Side-chain swaps in a minibinder against an FHA domain protein

The target was an FHA domain containing protein from Isosphaeraceae, possibly one domain of a longer chain. Its site combined strands bearing hydrophobic side chains and an arginine with loops carrying both charged and nonpolar residues.

Target sequence: MALPAQSVARLVPLGRNPVSLPELPLRLPVNLVGRTHGCDLTLGFATISRRHCCFIHVNQDWLIRDLESRHGVYLNGQRVREAQLHHGDEVAIAQFLFRFERPEKGGS

Starting binder, a helical chain of 72 residues: SLRERAREVARRFLRARAEEIIRQNLSHPEYDLEFLLEKAEPYLEAFRSYGISKEEVRRVFERVKRRVEASQ

The predicted pose of the binder on its target:
Amino acid sequence: MALPAQSVARLVPLGRNPVSLPELPLRLPVNLVGRTHGCDLTLGFATISRRHCCFIHVNQDWLIRDLESRHGVYLNGQRVREAQLHHGDEVAIAQFLFRFERPEKGGS
Amino acid sequence: SLRERAREVARRFLRARAEEIIRQNLSHPEYDLEFLLEKAEPYLEAFRSYGISKEEVRRVFERVKRRVEASQ
């Protein structure tokens, strides 16, 4: 069950990553990220846990939640268990760096 | 709270995903509850993190399965 286009967000890789990474579209209400192909978004690297984290869309807000991953998730450099995301935030999944981007609406 | 709403979203997602899985597999020769639950396995850790136990996942699948089958 996909989100409407105006609610879709994405993770845009930063240029200082050690490898080239794809953009990761956040098209679902719950987006599972992990190393294995059963996840909605697969990052096939050894430092990524099998079920690493998820992104959830709630009432026009976005949350990230760590799923007890070995190497964690970080929001703007700070390790988090769960946090709200805003457009422009820097998100790390293990050592891999992304900018969280969403369509900005007038009258936020 | 936002965390309580996130749990509600996760439960709605579980119901919707169960319906999708069941409908996609109605004609599969191995169609049964255990086969369908295997398709949900990748999400179990995420659901548990929002307080949705494996037992609750099973009950949701059973309920949705009966409902979908009755609509055939």

The binder's first helix lay against target Pro29, Val30, Ile56, Val58 and Leu63, and its second against Leu32, Gly38, Asp40, Arg51, Ile56, Arg65 and Leu67. All structures and binding effects described here came from computation, not experiment. Each step altered the incumbent, the best design up to that point. Swapped residues were always the binder's, and their contact partners the target's.

Step 1 put phenylalanine in place of Arg5, isoleucine in place of Phe13, and glutamine in place of Glu20 and Glu45. Arg5 had grazed target Val58 and Asn59, Phe13 had rested on Pro29 and Val30, Glu20 had hydrogen-bonded to the Met1 backbone, and Glu45 had leaned on Arg51. Predicted affinity fell sharply. The variant could not be placed reliably, and no single swap could be blamed.

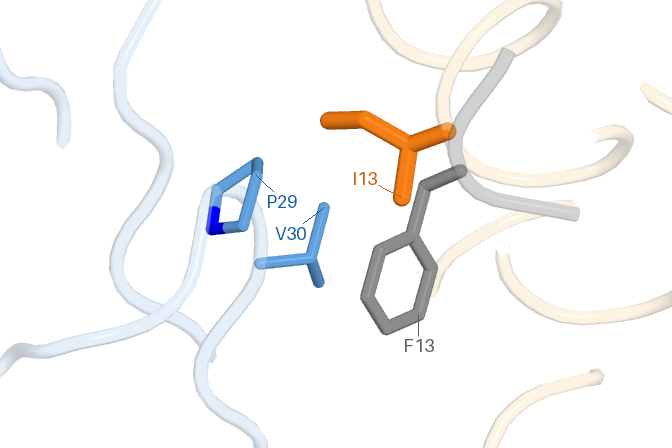
Isoleucine in place of binder Phe13 near Pro29 and Val30, with the old side chain gray, the new one orange and target residues blue. The close-ups each come from a single predicted structure, whose polar contacts are dashed; the text follows the consensus of the predictions, so the two can differ.

Step 2 combined alanine in place of Leu2 and Tyr43, proline in place of Ala10, and leucine in place of Phe13. Besides the Phe13 contacts, this involved Leu2 on target Val58 and Leu63, Ala10 at the edge of Ile56, and Tyr43, which touched Leu32 and hydrogen-bonded to Asp40. The modelled interaction became much weaker. No dependable arrangement emerged, perhaps because side chains shrank while proline strained the first helix.

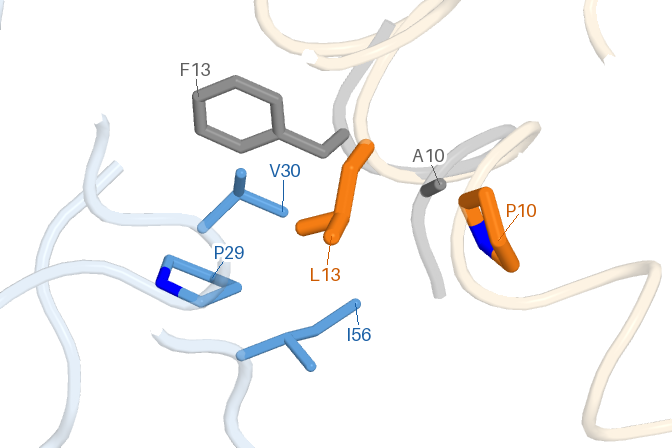
Leucine at 13 and proline at 10, overlaid on the earlier pose, with target Pro29, Val30 and Ile56.

Step 3 introduced tyrosine in place of Arg3 and Val9, and leucine in place of Arg5 and Phe13. Arg3 had sat near the like-charged target Arg65, and Val9 against Ile56 and Val58. The set underperformed badly in silico. Its position was uncertain, and any relief of charge repulsion was evidently insufficient.

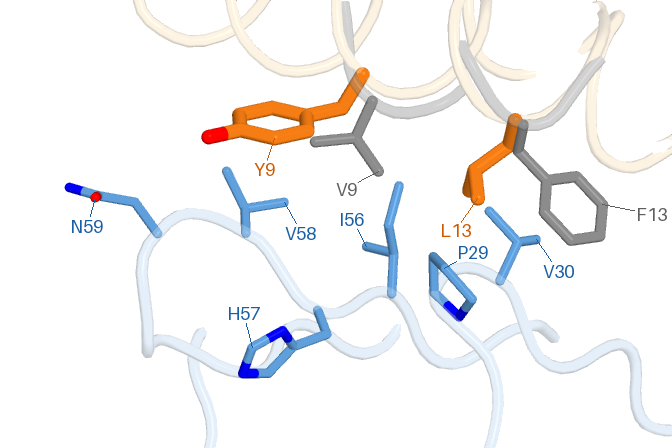
Tyrosine at 9 and leucine at 13, overlaid on the earlier pose, with target Pro29, Val30, Ile56 and Val58.

Step 4 tested only asparagine in place of Phe13, the ring on target Pro29 and Val30. This was predicted to weaken binding. The complex was poorly defined; a small polar amide probably covered that nonpolar patch less well.

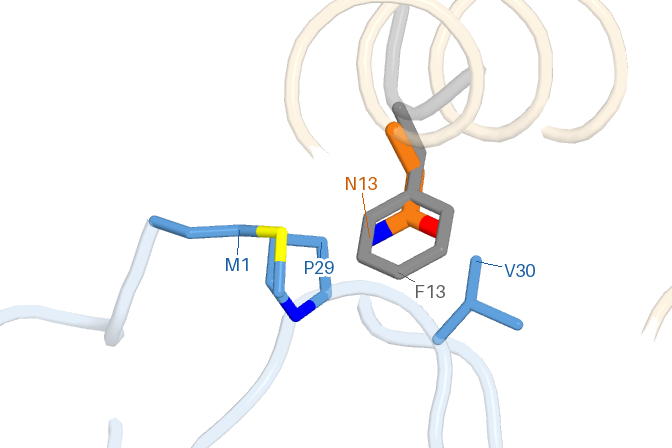
Asparagine at 13 beside target Met1, Pro29 and Val30.

Step 5 placed serine at Arg3, glutamate at Ala6, alanine at Val9 and lysine at Pro42. Ala6 had brushed target Ile56, Val58 and Leu63, while Pro42 had lain on Gly38, its backbone hydrogen-bonded to Arg51. The combination was predicted to be very harmful. It gave no trustworthy geometry. Burying glutamate among hydrophobic residues and bringing lysine near Arg51 were both plausible costs.

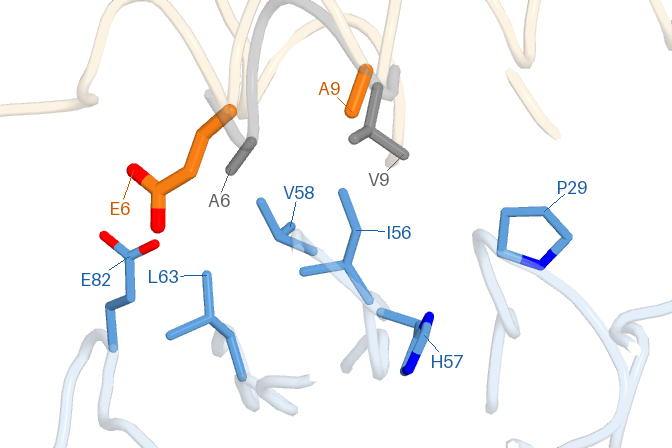
Alanine at 9 and glutamate at 6, overlaid on the earlier pose, with target Ile56, Val58 and Leu63.

Step 6 tried alanine in place of Tyr50, which had rested against target Ile56 and Arg65. Predicted affinity fell. The binder no longer settled in a clear position, presumably because a methyl group could not replace the ring's broad contact.

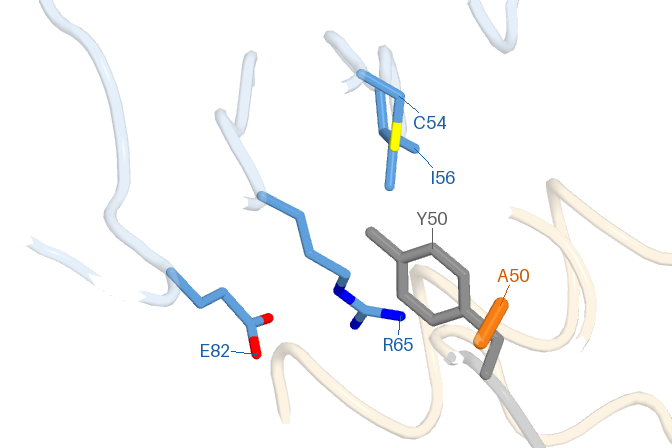
Alanine at 50 with target Cys54, Ile56, Arg65 and Glu82.

Step 7 put tryptophan in place of Pro42, next to target Gly38 and Arg51. The variant fared far worse in silico. Its contacts could not be established, but the rigid double ring may have been too large for this loop surface.

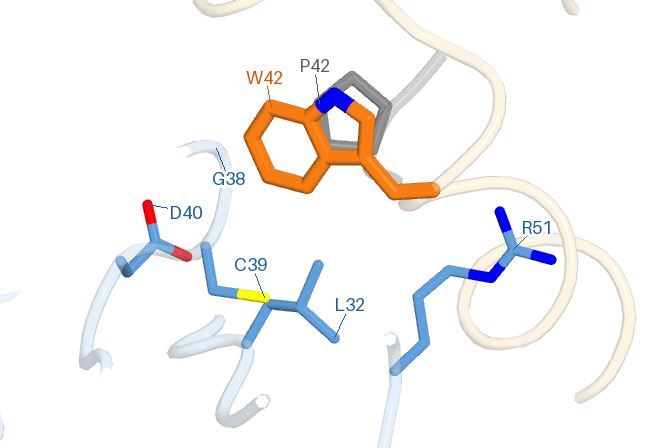
Tryptophan at 42 with target Leu32, Gly38, Asp40 and Arg51.

Step 8 returned to the contact with target Pro29 and Val30, using valine in place of Phe13. The modelled interaction weakened. Placement was again unreliable. Together with the asparagine result, this suggested that the position needed reach as well as nonpolar character.

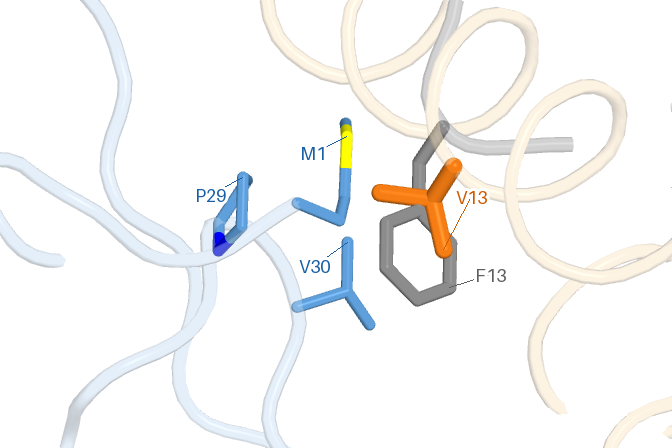
Valine at 13 beside target Met1, Pro29 and Val30.

Step 9 introduced arginine in place of Ala10, which had only skimmed target Ile56. The swap was predicted to weaken binding greatly. No convincing complex formed, possibly because a long, charged side chain was ill suited to the hydrophobic strand surface.

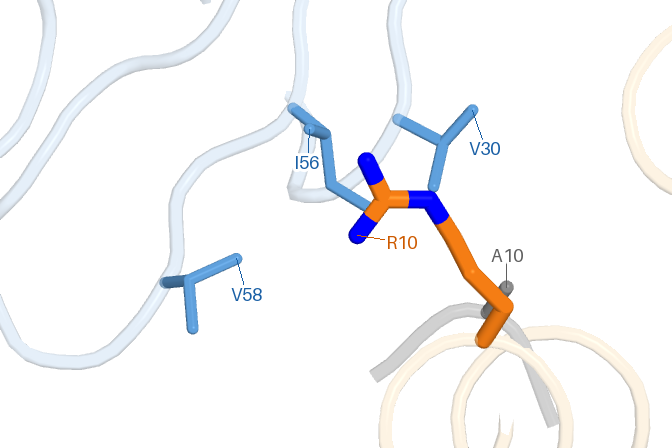
Arginine at 10, overlaid on the earlier pose, with target Val30, Ile56 and Val58.

Step 10 put leucine in place of Ala46, a neighbor of target Leu67. Predicted affinity rose sharply, and the variant became the incumbent. Leu46 kept the Leu67 contact and also reached Cys54, probably filling nonpolar space that alanine had left open. The gain came despite the loss of the hydrogen bond from binder Glu20 to target Met1.

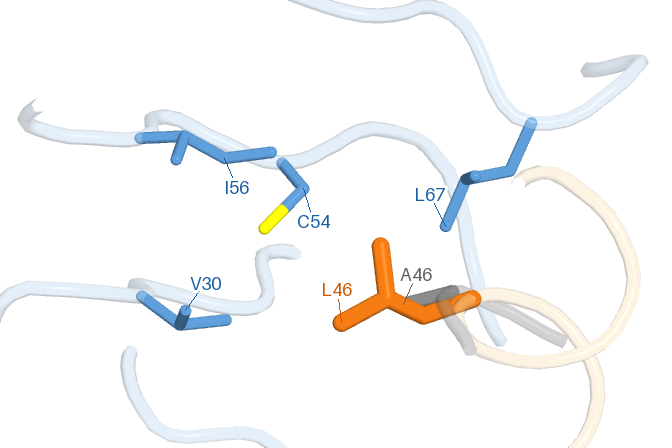
Leucine at 46 with target Val30, Cys54, Ile56 and Leu67.

Step 11 combined tyrosine in place of Leu2, glutamine in place of Glu41, and phenylalanine in place of Leu46 and Tyr50. Glu41 had formed a salt bridge with target Arg51; the others had covered Val58 and Leu63, Cys54 and Leu67, and Ile56 and Arg65, respectively. The set fell far below the incumbent in silico. Without a clear structure, crowding by the new rings could not be separated from the lost charge.

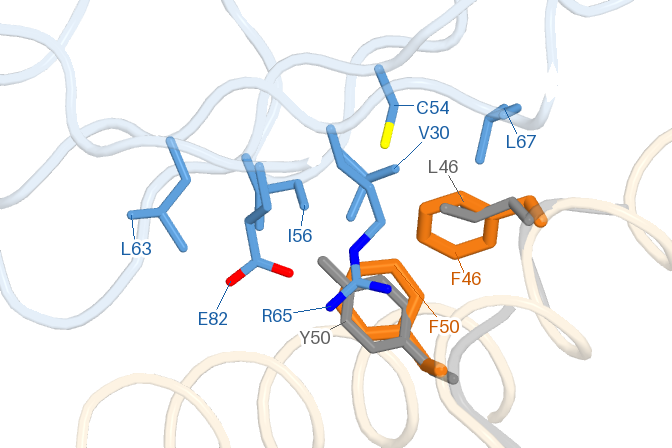
Phenylalanines at 46 and 50 with target Cys54, Ile56, Arg65 and Leu67.

Step 12 used valine in place of Leu2, isoleucine in place of Phe13 and Glu45, and aspartate in place of Pro42. Leu2 had touched target Val58 and Leu63, Phe13 now lay on Met1 and Val30, Pro42 met Gly38 and Arg51, and Glu45 also met Arg51. Modelled binding became much weaker. The binder's location was unresolved, and an acid near Arg51 did not rescue the set.

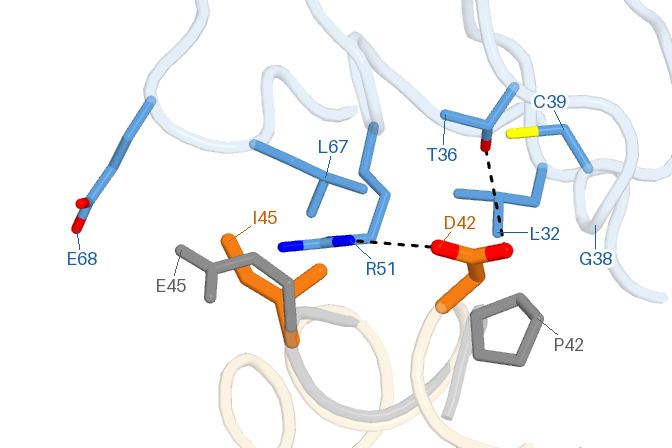
Aspartate at 42 and isoleucine at 45 with target Gly38, Arg51 and Leu67.

Step 13 isolated valine in place of Leu2, which had spanned target Val58 and Leu63. This was predicted to be harmful. Valine retained Leu63 but lost Val58, suggesting that leucine's extra length mattered.

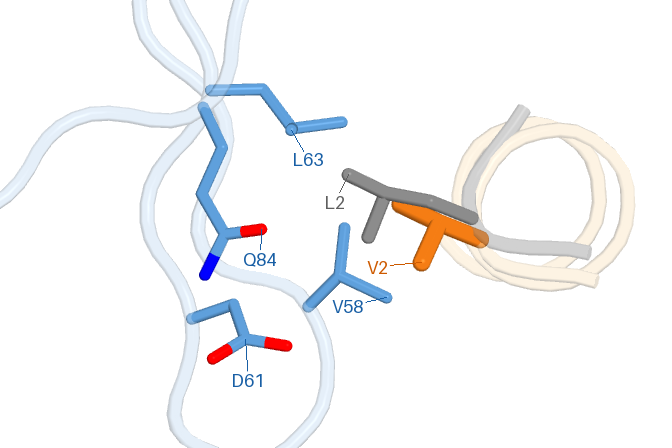
Valine at 2 with target Val58, Leu63 and Gln84.

Step 14 placed serine at Ala6, tyrosine at Phe13, methionine at Glu41 and leucine at Tyr43. The old residues had supplied light contact with target Val58 and Leu63, packing on Met1 and Val30, the Arg51 salt bridge, and contact with Leu32 and Asp40, respectively. Predicted affinity dropped steeply. No credible complex resulted. Methionine and leucine could not have kept the salt bridge or the Asp40 hydrogen bond, though their share of the loss was unknown.

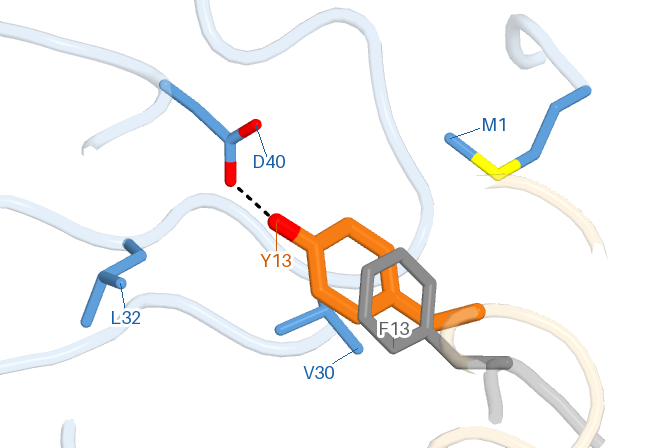
Tyrosine at 13 with target Met1, Val30, Leu32 and Asp40.

Step 15 tested only phenylalanine in place of Arg5, which by then lay against target Val58. It was predicted to weaken binding severely. The variant had no well-supported position, and the contacts did not explain why a ring was so poorly tolerated.

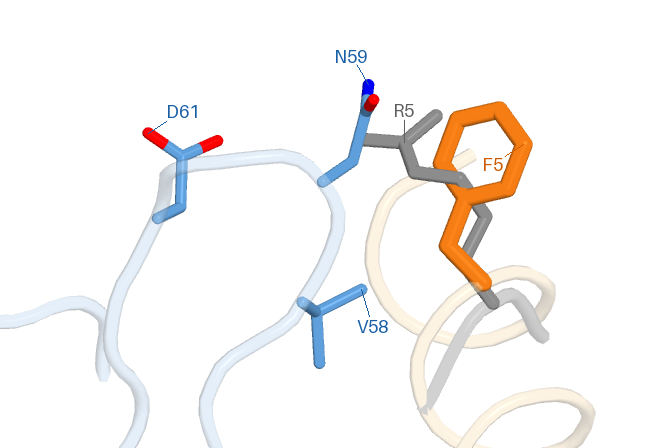
Phenylalanine at 5 with target Val58, Asn59 and Asp61.

Step 16 put leucine in place of Glu45, which had rested on target Arg51. The modelled interaction grew stronger, and the swap was carried forward. Leu45 lay against Leu67 instead, probably extending the hydrophobic contact around binder Leu46.

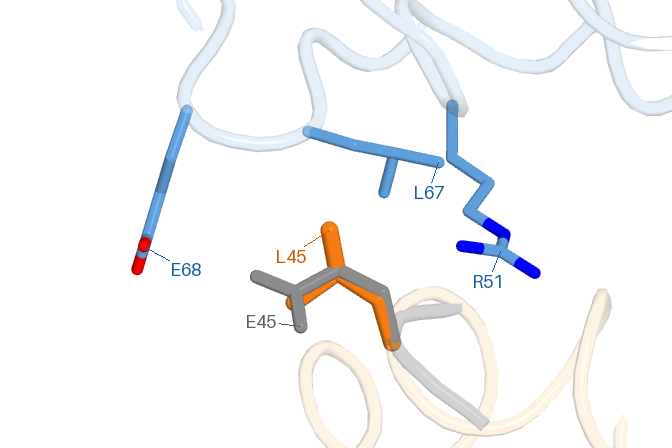
Leucine at 45 with target Arg51, Leu67 and Glu68.

Step 17 introduced leucine in place of Arg3 and Glu41, alanine in place of Leu46, and tyrosine in place of Ser49. Arg3, although near target Arg65, now paired with Glu82, and Glu41 paired with Arg51. Leu46 touched Val30 and Cys54, and Ser49 hydrogen-bonded to Arg65. The variant greatly underperformed in silico. Both salt bridges disappeared, Ala46 reached only Leu67, and binder Pro42 lost its backbone bond to Arg51. Tyr49 lay on Arg65 and Leu67 and hydrogen-bonded to Glu68, apparently without compensating. Given step 10, shortening residue 46 probably contributed.

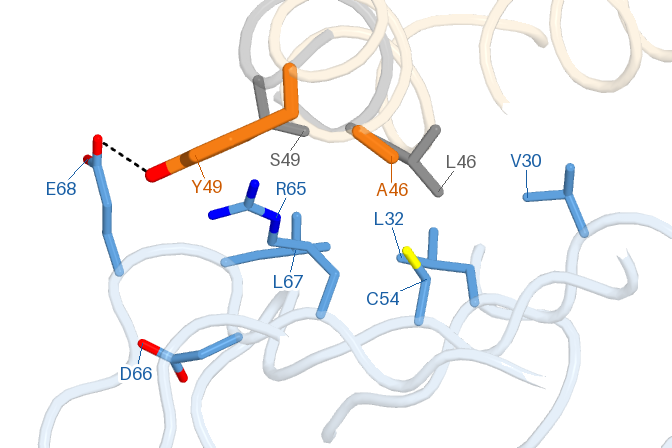
Tyrosine at 49 and alanine at 46 with target Cys54, Arg65, Leu67 and Glu68.

Step 18 combined valine in place of Ala10, leucine in place of Pro42, proline in place of Leu45, and alanine in place of Ser49. Ala10 had lacked a steady partner, Pro42 had met target Gly38 and Arg51, Leu45 had touched Leu67, and Ser49 had bonded to Arg65. The set was predicted to strengthen binding and became the incumbent. Leu42 spread across Leu32, Thr36, Gly38, Cys39 and Arg51, retaining the backbone hydrogen bond. Pro45 rested on Arg51, Val10 grazed Ile56, and Ala49 only brushed Arg65 and Leu67. Binder Leu2 gained contact with Gln84, while Glu41 lost its salt bridge, Ala16 left Met1, and Tyr43 kept only its hydrogen bond to Asp40 and its Leu32 contact. Broader packing at 42 may have outweighed these losses, but no swap was isolated.

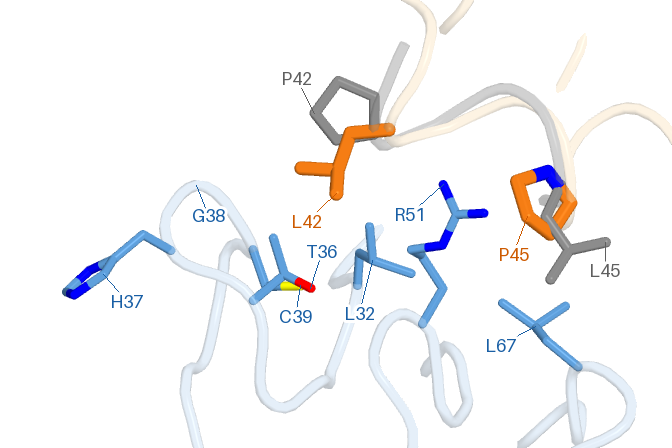
Leucine at 42 and proline at 45 with target Leu32, Thr36, Gly38, Cys39 and Arg51.

That variant was the best overall, with a confidently modelled interface and predicted binding far stronger than at the start. It carried Val10, Leu42, Pro45, Leu46 and Ala49.

Final sequence: SLRERAREVVRRFLRARAEEIIRQNLSHPEYDLEFLLEKAELYLPLFRAYGISKEEVRRVFERVKRRVEASQ

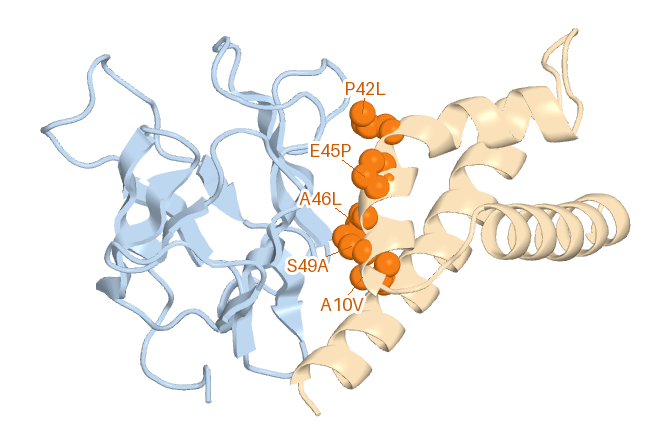
The final complex, with the target pale blue, the binder pale orange and side chains differing from the start as orange spheres.

The predictions favored nonpolar side chains sized to each patch. The clearest case was binder Leu46, in the region of target Cys54 and Leu67. Single swaps also supported Leu2 on Val58 and Leu63, Phe13 on Val30, and Tyr50 on Ile56 and Arg65, where it finally also hydrogen-bonded to Glu82. Position 45 preferred leucine to glutamate and accepted proline in combination. Evidence was less direct for flexible, medium-sized Leu42 against the loops, Val9 on Ile56 and Val58, Tyr43 bonded to Asp40, and Arg3 paired with Glu82. The best design managed without the Glu41 salt bridge and the Ser49 side-chain hydrogen bond. The predictions argued against shortening residues 2, 13, 46 or 50, and against phenylalanine at 5, arginine at 10 and tryptophan at 42.